Q: The target is a putative phage tail fiber assembly protein from Yersinia, possibly a single domain of it: MSHATDMIGALSDEIEGLEDKDDNIPEKLRTDLKAWKQYRVAVKNIDVSLAPNIEWPVSPEAALTEA

The starting binder is this nanobody: EVQLVESGGGLVQPGGSLRLSCAASGRTISDLIMAWYRQAPGKGRELVAGILPFDVLVYADSVKGRFTISRDNAKNTLYLQMNSLRPEDTAVYYCAALNPNIFRGNIFDEENFDYWGQGTLVTVSS

Predicted starting complex, target first:
């Protein structure tokens, strides 16, 4: 299972846990989940016919290492 | 820290089949972009096939329909099933890997792959 799938699952579970307790959901959790889901979509939408000239989508973790 | 070891190369007649293996150690391959490259004598190294996250598969036009890339996460091994082999498939085949989670740029530029195997020779000849 890919790292992105693991992150999406973990963030989704944490958000569901807070909802079950009727607690506020930190905005960072929502933003992080959205970023990982957008990354997954970008990877799945890669035009493989452009190989070997494929620019990789920036993952949420890669985005943190350079602005 | 990651080691890649190719095997399965050899001499085969045109129209024959071979299955290459790339055994990985030091790290699980489930998170990596992995690819097969090949280098014919006197030529540059070229992409043959790649497997990306979410099982997105990439093939060079010259091998589409004949080669199949796959991986077995339990055995930590990448495979290349090569069918309908032609003399122009003769090359040293290399396994390569790259971590997409910290990566930017073109994924199939050779300089961006952090890990390479030693290569396995495939000869297709009568």
């Amino acid at each position: 299972m890919s790292h992105a799938t693991d992150m999406i699952g973990a963030l989704s579970d944490e958000i569901e846990g807070l909802e079950d307790k009727d607690d506020n959901i930190p905005e960072k959790l929502r933003t992080d989940l959205k970023a990982w889901k957008q990354y997954r979509v970008a990877v799945k939408n890669i035009d493989v016919s452009l190989a070997p000239n494929i620019e990789w989508p920036v993952s949420p973790e890669a985005a943190l290492t350079e602005a | 820290e990651v080691q890649l070891v190719e095997s399965g190369g050899g001499l085969v007649q045109p129209g024959g089949s071979l299955r290459l293996s790339c055994a990985a150690s030091g790290r699980t391959i489930s998170d990596l972009i992995m690819a097969w490259y090949r280098q014919a004598p006197g030529k540059g190294r070229e992409l043959v096939a790649g497997i990306l996250p979410f099982d997105v598969l990439v093939y060079a036009d010259s091998v589409k329909g004949r080669f199949t890339i796959s991986r077995d996460n339990a055995k930590n091994t990448l495979y290349l099933q090569m069918n309908s082999l032609r003399p122009e498939d003769t090359a040293v085949y290399y396994c390569a890997a790259l971590n997409p989670n910290i990566f930017r740029g073109n994924i199939f530029d050779e300089e961006n792959f952090d890990y390479w195997g030693q290569g396995t020779l495939v000869t297709v000849s009568s």

Where do they meet?

A: With each chain numbered sequentially, CDR3 runs along target P52 to E66, CDR2 lies against helices bearing target A4, V43 and V48, and all three CDRs touch target W56. These structures and every outcome are computed predictions, with no binding measurements behind them.

Q: The first step is G105I + I107V in CDR3. What do those residues touch?

A: G105 makes a backbone hydrogen bond with target W56, while I107 makes one with target I54 and rests against both residues. The variant is predicted to bind more weakly than the start. It has no reliable placement, and the two effects cannot be separated.

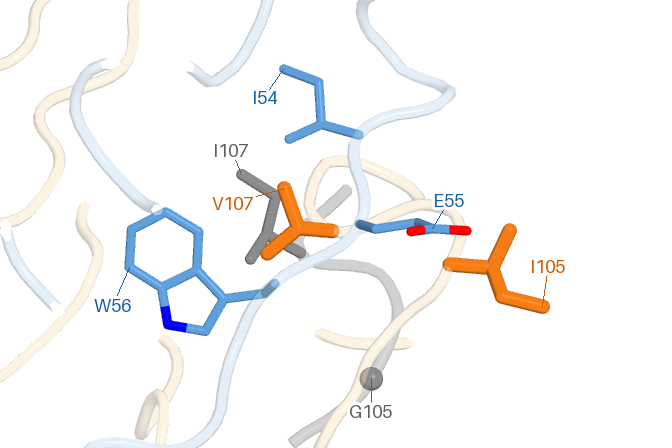
G105I + I107V near target I54, E55 and W56, with old side chains gray, new ones orange and target residues blue. These views use one predicted model apiece and draw its polar contacts as dashes; a bond that most other predictions lack is treated as absent in the text.

Q: And G105D alone?

A: This replaces the same glycine opposite target W56, and predicted affinity decreases. The binding mode is uncertain, but the loop may need glycine's flexibility or small size.

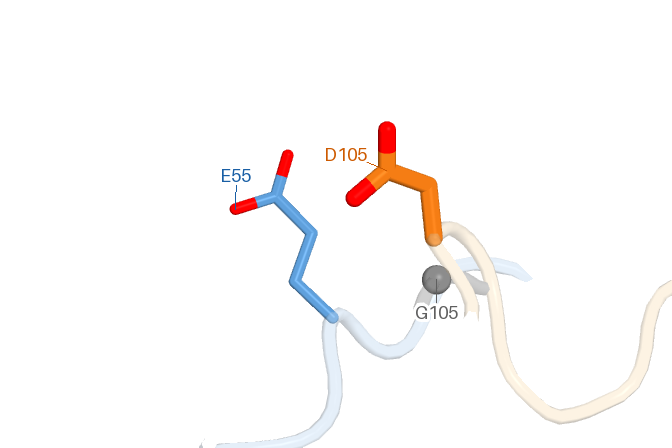
G105D beside target E55.

Q: What about I107L alone?

A: Exchanging the isoleucine on target I54 and W56 for its isomer leaves predicted affinity about the same. Leucine keeps both contacts and the backbone bond, probably because it is similarly sized and nonpolar. The start remains the best design so far.

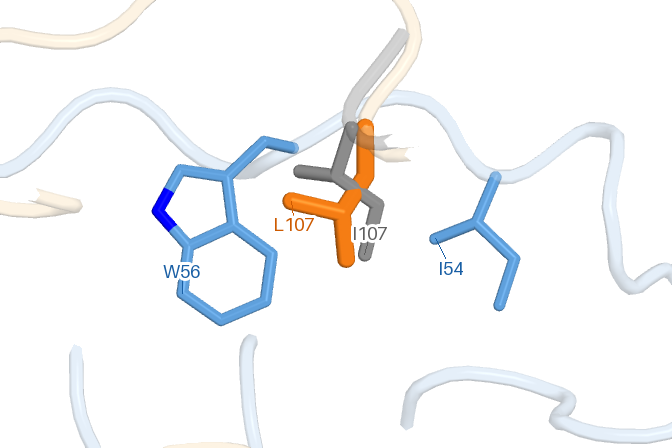
I107L with target I54 and W56.

Q: How does G105D + F108R fare?

A: Besides the glycine, this replaces a ring lying against target P52 and I54. The pair is expected to reduce affinity, and no dependable complex emerges. G105D is unfavorable by itself, so arginine's part is unknown.

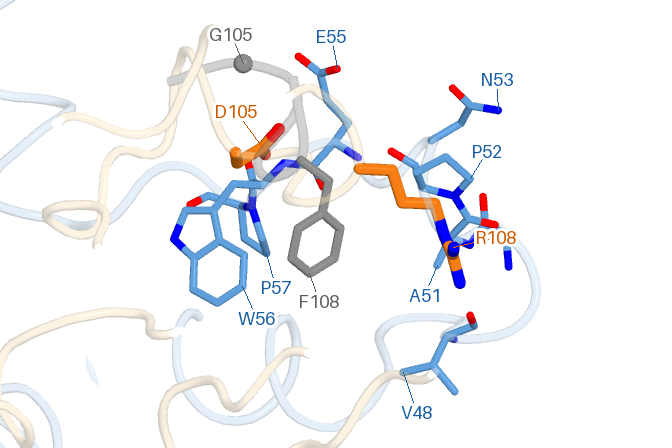
G105D + F108R overlaid on the earlier pose, near target P52, N53, E55 and W56.

Q: What happens with N101D + N106R?

A: In CDR3, N101 touches target H3 and bonds through its backbone to target S59 and A62, while N106 touches target N53. Predicted affinity increases, making this the best design so far. R106 adds a hydrogen bond to target N53. D101 loses the bond to target A62 and sits near the like-charged target E61, which binder I102 now touches. Arginine may suit this acidic target, though either substitution could contribute.

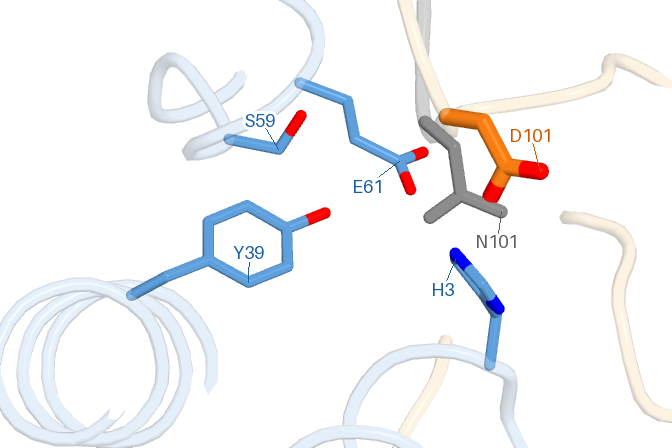
N101D among target H3, Y39, S59 and E61.

Q: Building on that, what of P53F + F54N in CDR2?

A: P53 touches target W56, and F54 nestles among target A4, R40, V43 and K44. This variant is predicted to bind far more weakly and cannot be placed with confidence. Losing the ring at 54 or crowding position 53 could be responsible.

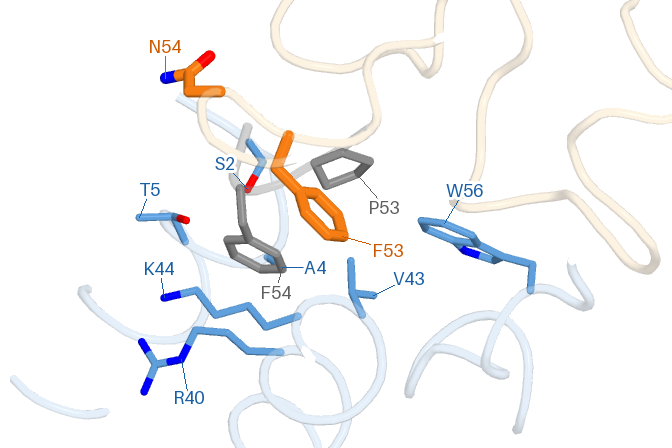
P53F + F54N overlaid on the earlier pose, with target A4, R40, V43, K44 and W56.

Q: And G105A + R106I?

A: G105 hydrogen-bonds with target W56, and R106 with target N53. Predicted affinity decreases sharply. With no trustworthy structure, both the added methyl group and the lost charge remain possible causes.

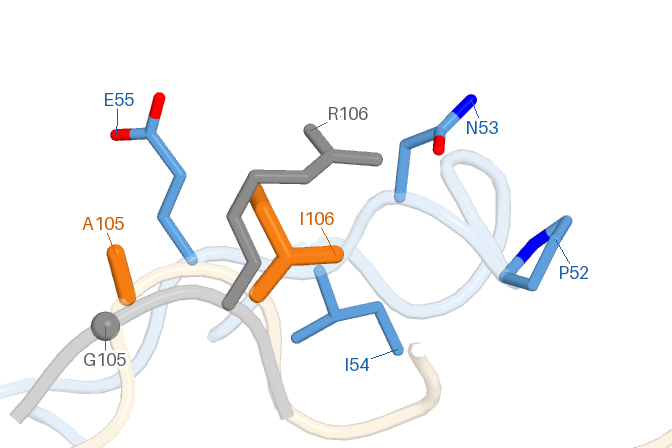
G105A + R106I near target P52, N53, I54 and E55.

Q: What does R106T do alone?

A: Replacing the arginine bonded to target N53 is expected to reduce affinity. Threonine still touches that residue and hydrogen-bonds to target E55, suggesting that a hydrogen bond cannot make up for arginine's charge or reach.

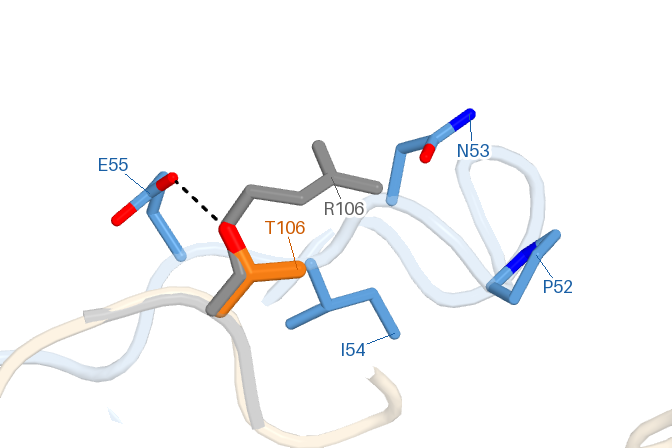
R106T with target P52, N53, I54 and E55.

Q: How about D31E + I33V in CDR1?

A: D31 only grazes target M1, S2 and H3, while I33 rests on target W56. The pair is predicted to bind more tightly and joins the best design so far. E31 just brushes target M1, and V33 has no consistent partner, so the contacts do not explain the gain.

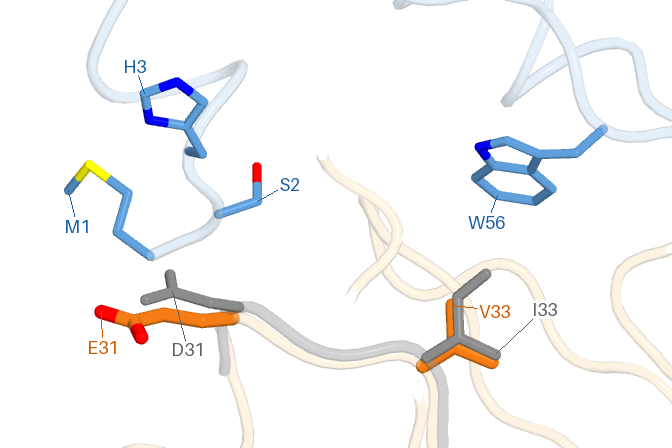
D31E + I33V with target M1, S2, H3 and W56.

Q: What does the reversion R106N show?

A: It removes the arginine that bonds to target N53, and predicted affinity decreases. Asparagine keeps the contact without the hydrogen bond. Since binder D101 stays in place, this supports a contribution from arginine itself.

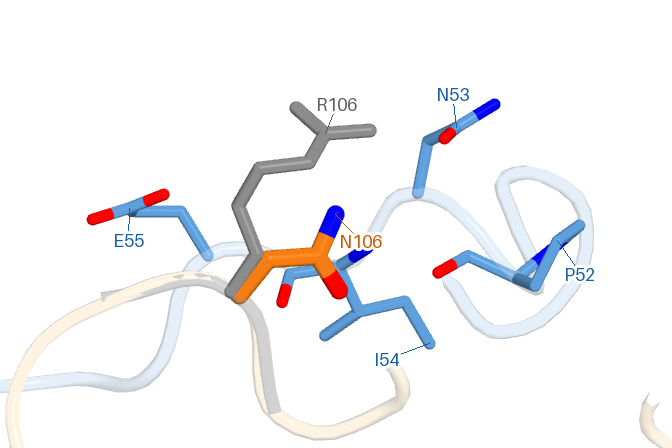
R106N beside target P52, N53, I54 and E55.

Q: And the step F54N + V58W?

A: F54 sits against the target helices, and V58, also in CDR2, touches target V48. These substitutions are expected to reduce affinity greatly, leaving the binding mode unresolved. Asparagine probably cannot replace the ring's nonpolar surface, but tryptophan's bulk may also matter.

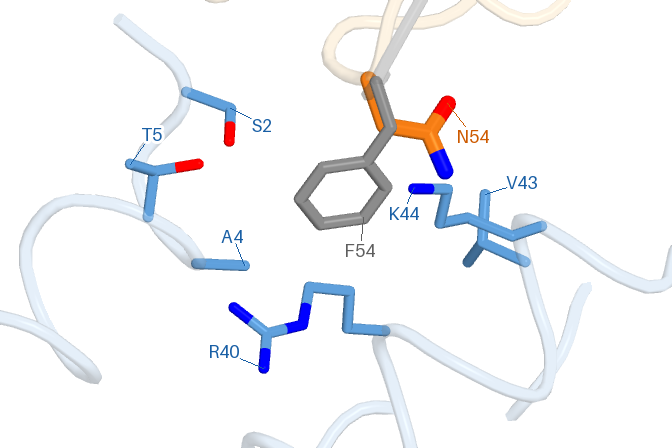
F54N overlaid on the earlier pose, near target A4, R40, V43 and K44.

Q: What about G105K?

A: Lysine replaces the glycine paired with target W56, and the variant is predicted to bind much more weakly. That backbone bond survives, but binder P100, D101 and I102 lose their respective interactions with target W56, S59 and E61. Despite new contacts elsewhere, including binder F54 with target Y39, a side chain here seems to disturb the fit of CDR3.

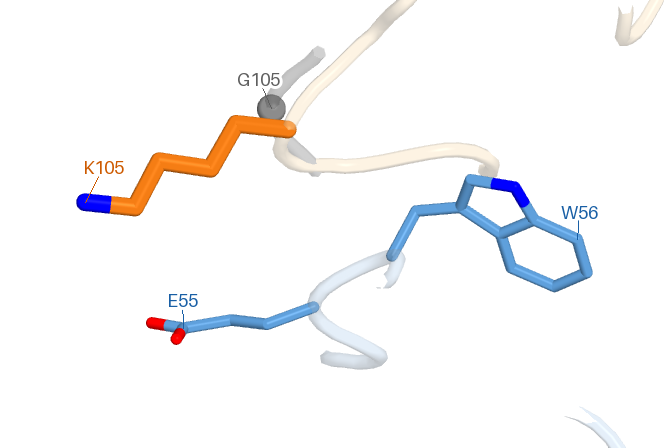
G105K with target E55 and W56.

Q: How does R106Y + F108Y compare?

A: R106 bonds to target N53, and F108 covers target P52 and I54. Predicted affinity decreases steeply. Yet Y106 lies along target N53, I54 and E55, Y108 keeps the old ring's partners, and binder V58 gains target I54. The contacts offer no clear explanation, though the lost charge or the added hydroxyl at 108 may be costly.

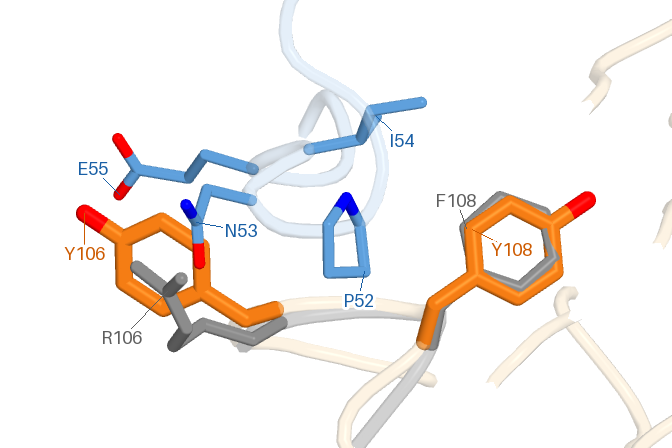
R106Y + F108Y with target P52, N53, I54 and E55.

Q: And I107F?

A: I107 leans on target I54 and W56 and bonds to the former's backbone. Phenylalanine is expected to reduce affinity substantially. It only skims those residues and loses the bond, while contacts around the target's N-terminus rearrange. The ring is probably too large.

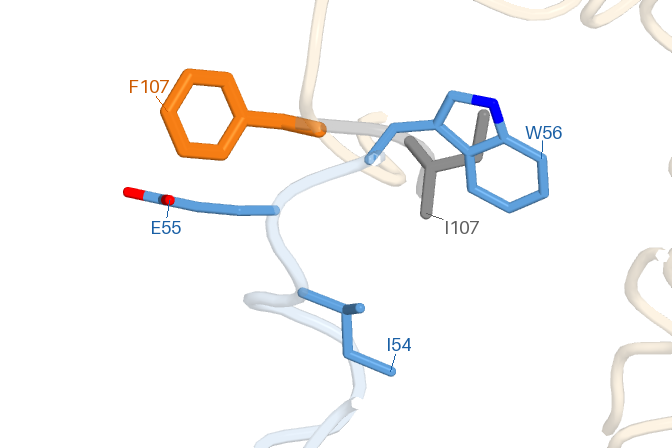
I107F near target I54, E55 and W56, with the old binder overlaid on the new pose.

Q: What happens with R106K?

A: Lysine replaces the arginine at target N53, and predicted affinity is essentially unchanged, so arginine stays. Lysine makes only glancing contact with target N53, I54 and E55, which suggests that positive charge matters more than a particular hydrogen bond.

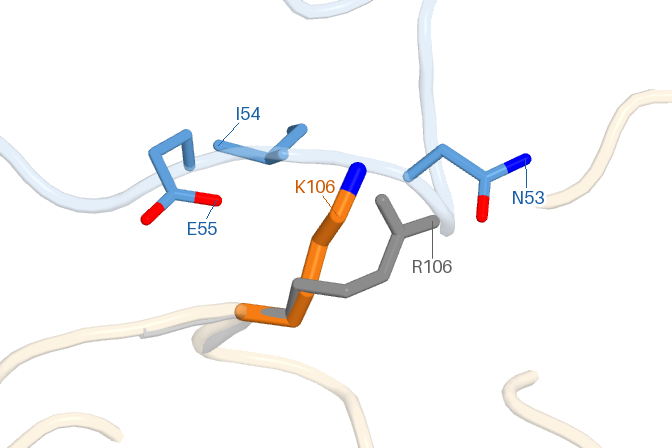
R106K beside target N53, I54 and E55.

Q: And I107T?

A: This puts a smaller, polar residue where isoleucine meets target I54 and W56. It is expected to enhance affinity and gives the new best design so far. The binder shifts: T107 gives up the backbone bond and touches target E55, binder S30 and E31 engage target H3, and binder V33 reaches target W56. Binder P53 and F54 lose target W56 and K44, respectively. The gain may come from this overall reseating.

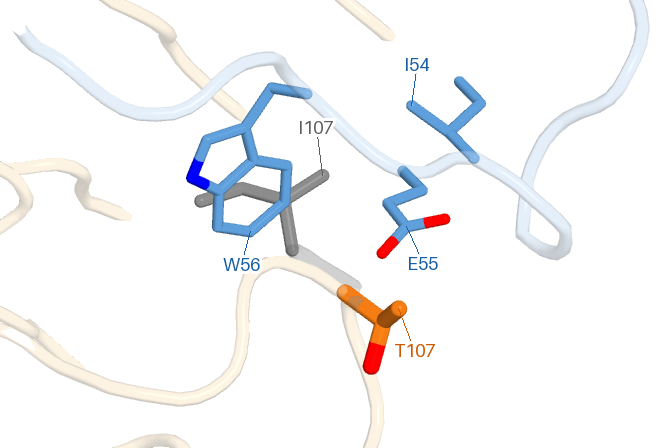
I107T with target I54, E55 and W56.

Q: From there, what does P53L do?

A: P53 now rests on target Y39. With leucine, predicted affinity decreases greatly. L53 keeps that contact and adds target W56, but binder S30 and F54 lose their backbone bonds to target H3 and S2. Proline may hold CDR2 in a shape that suits the site.

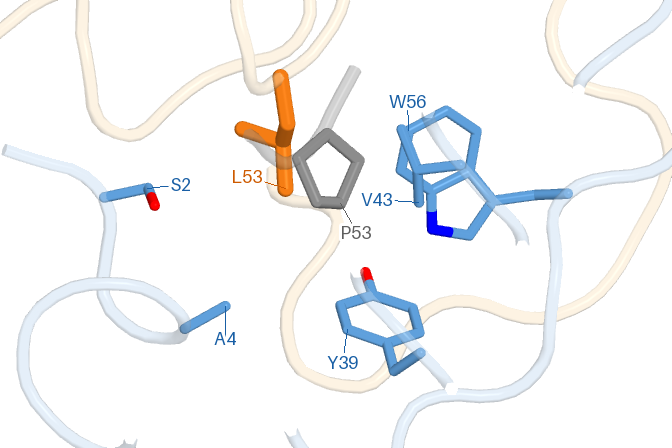
P53L among target S2, A4, Y39, V43 and W56.

Q: And F54H?

A: F54 contacts target A4, T5, I8, Y39, R40 and V43, and its backbone bonds to target S2. The histidine variant is predicted to bind far more weakly, with no reliable placement. A smaller, more polar ring probably suits this largely nonpolar patch poorly.

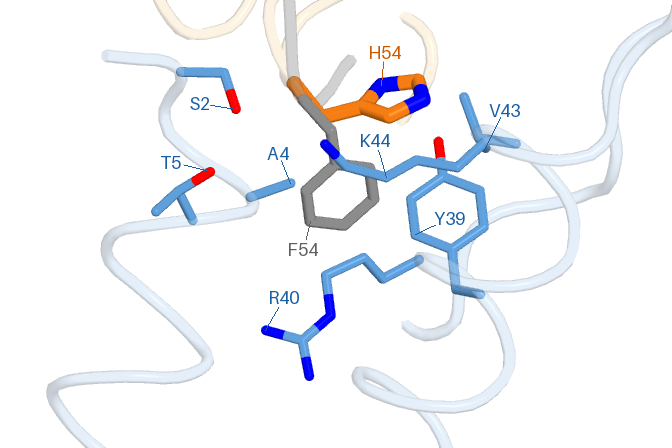
F54H overlaid on the earlier pose, near target S2, A4, T5, Y39, R40 and V43.

Q: Which design comes out best overall?

A: The one carrying D31E + I33V + N101D + N106R + I107T, which is predicted to bind far more tightly than the start. Its sequence is: EVQLVESGGGLVQPGGSLRLSCAASGRTISELVMAWYRQAPGKGRELVAGILPFDVLVYADSVKGRFTISRDNAKNTLYLQMNSLRPEDTAVYYCAALNPDIFRGRTFDEENFDYWGQGTLVTVSS

Its interface is modelled with confidence. R106 now forms a salt bridge with target E55 and takes over the backbone pairing with target W56 that binder G105 makes in the starting design.

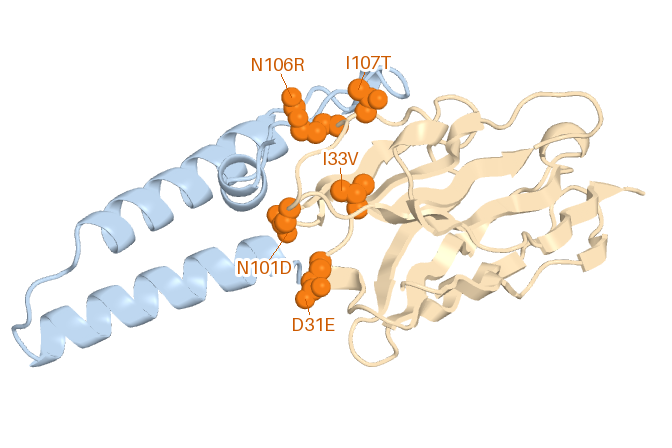
The whole final complex, with the target pale blue, the binder pale orange and side chains that differ from the start as orange spheres.

Q: So what does this target want from a binder?

A: The predictions favor phenylalanine at binder position 54 against the target helices, proline at 53, and nonpolar side chains around target W56, supplied here by V33, L52, L98 and F108. In CDR3 they favor glycine at 105, a long, positively charged residue at 106 near target E55, and threonine at 107. E31, V33 and D101 arrive in paired substitutions, so their individual value is uncertain. The predictions argue against side chains at 105, neutral residues at 106, a bulky ring at 107, leucine at 53 and polar replacements at 54.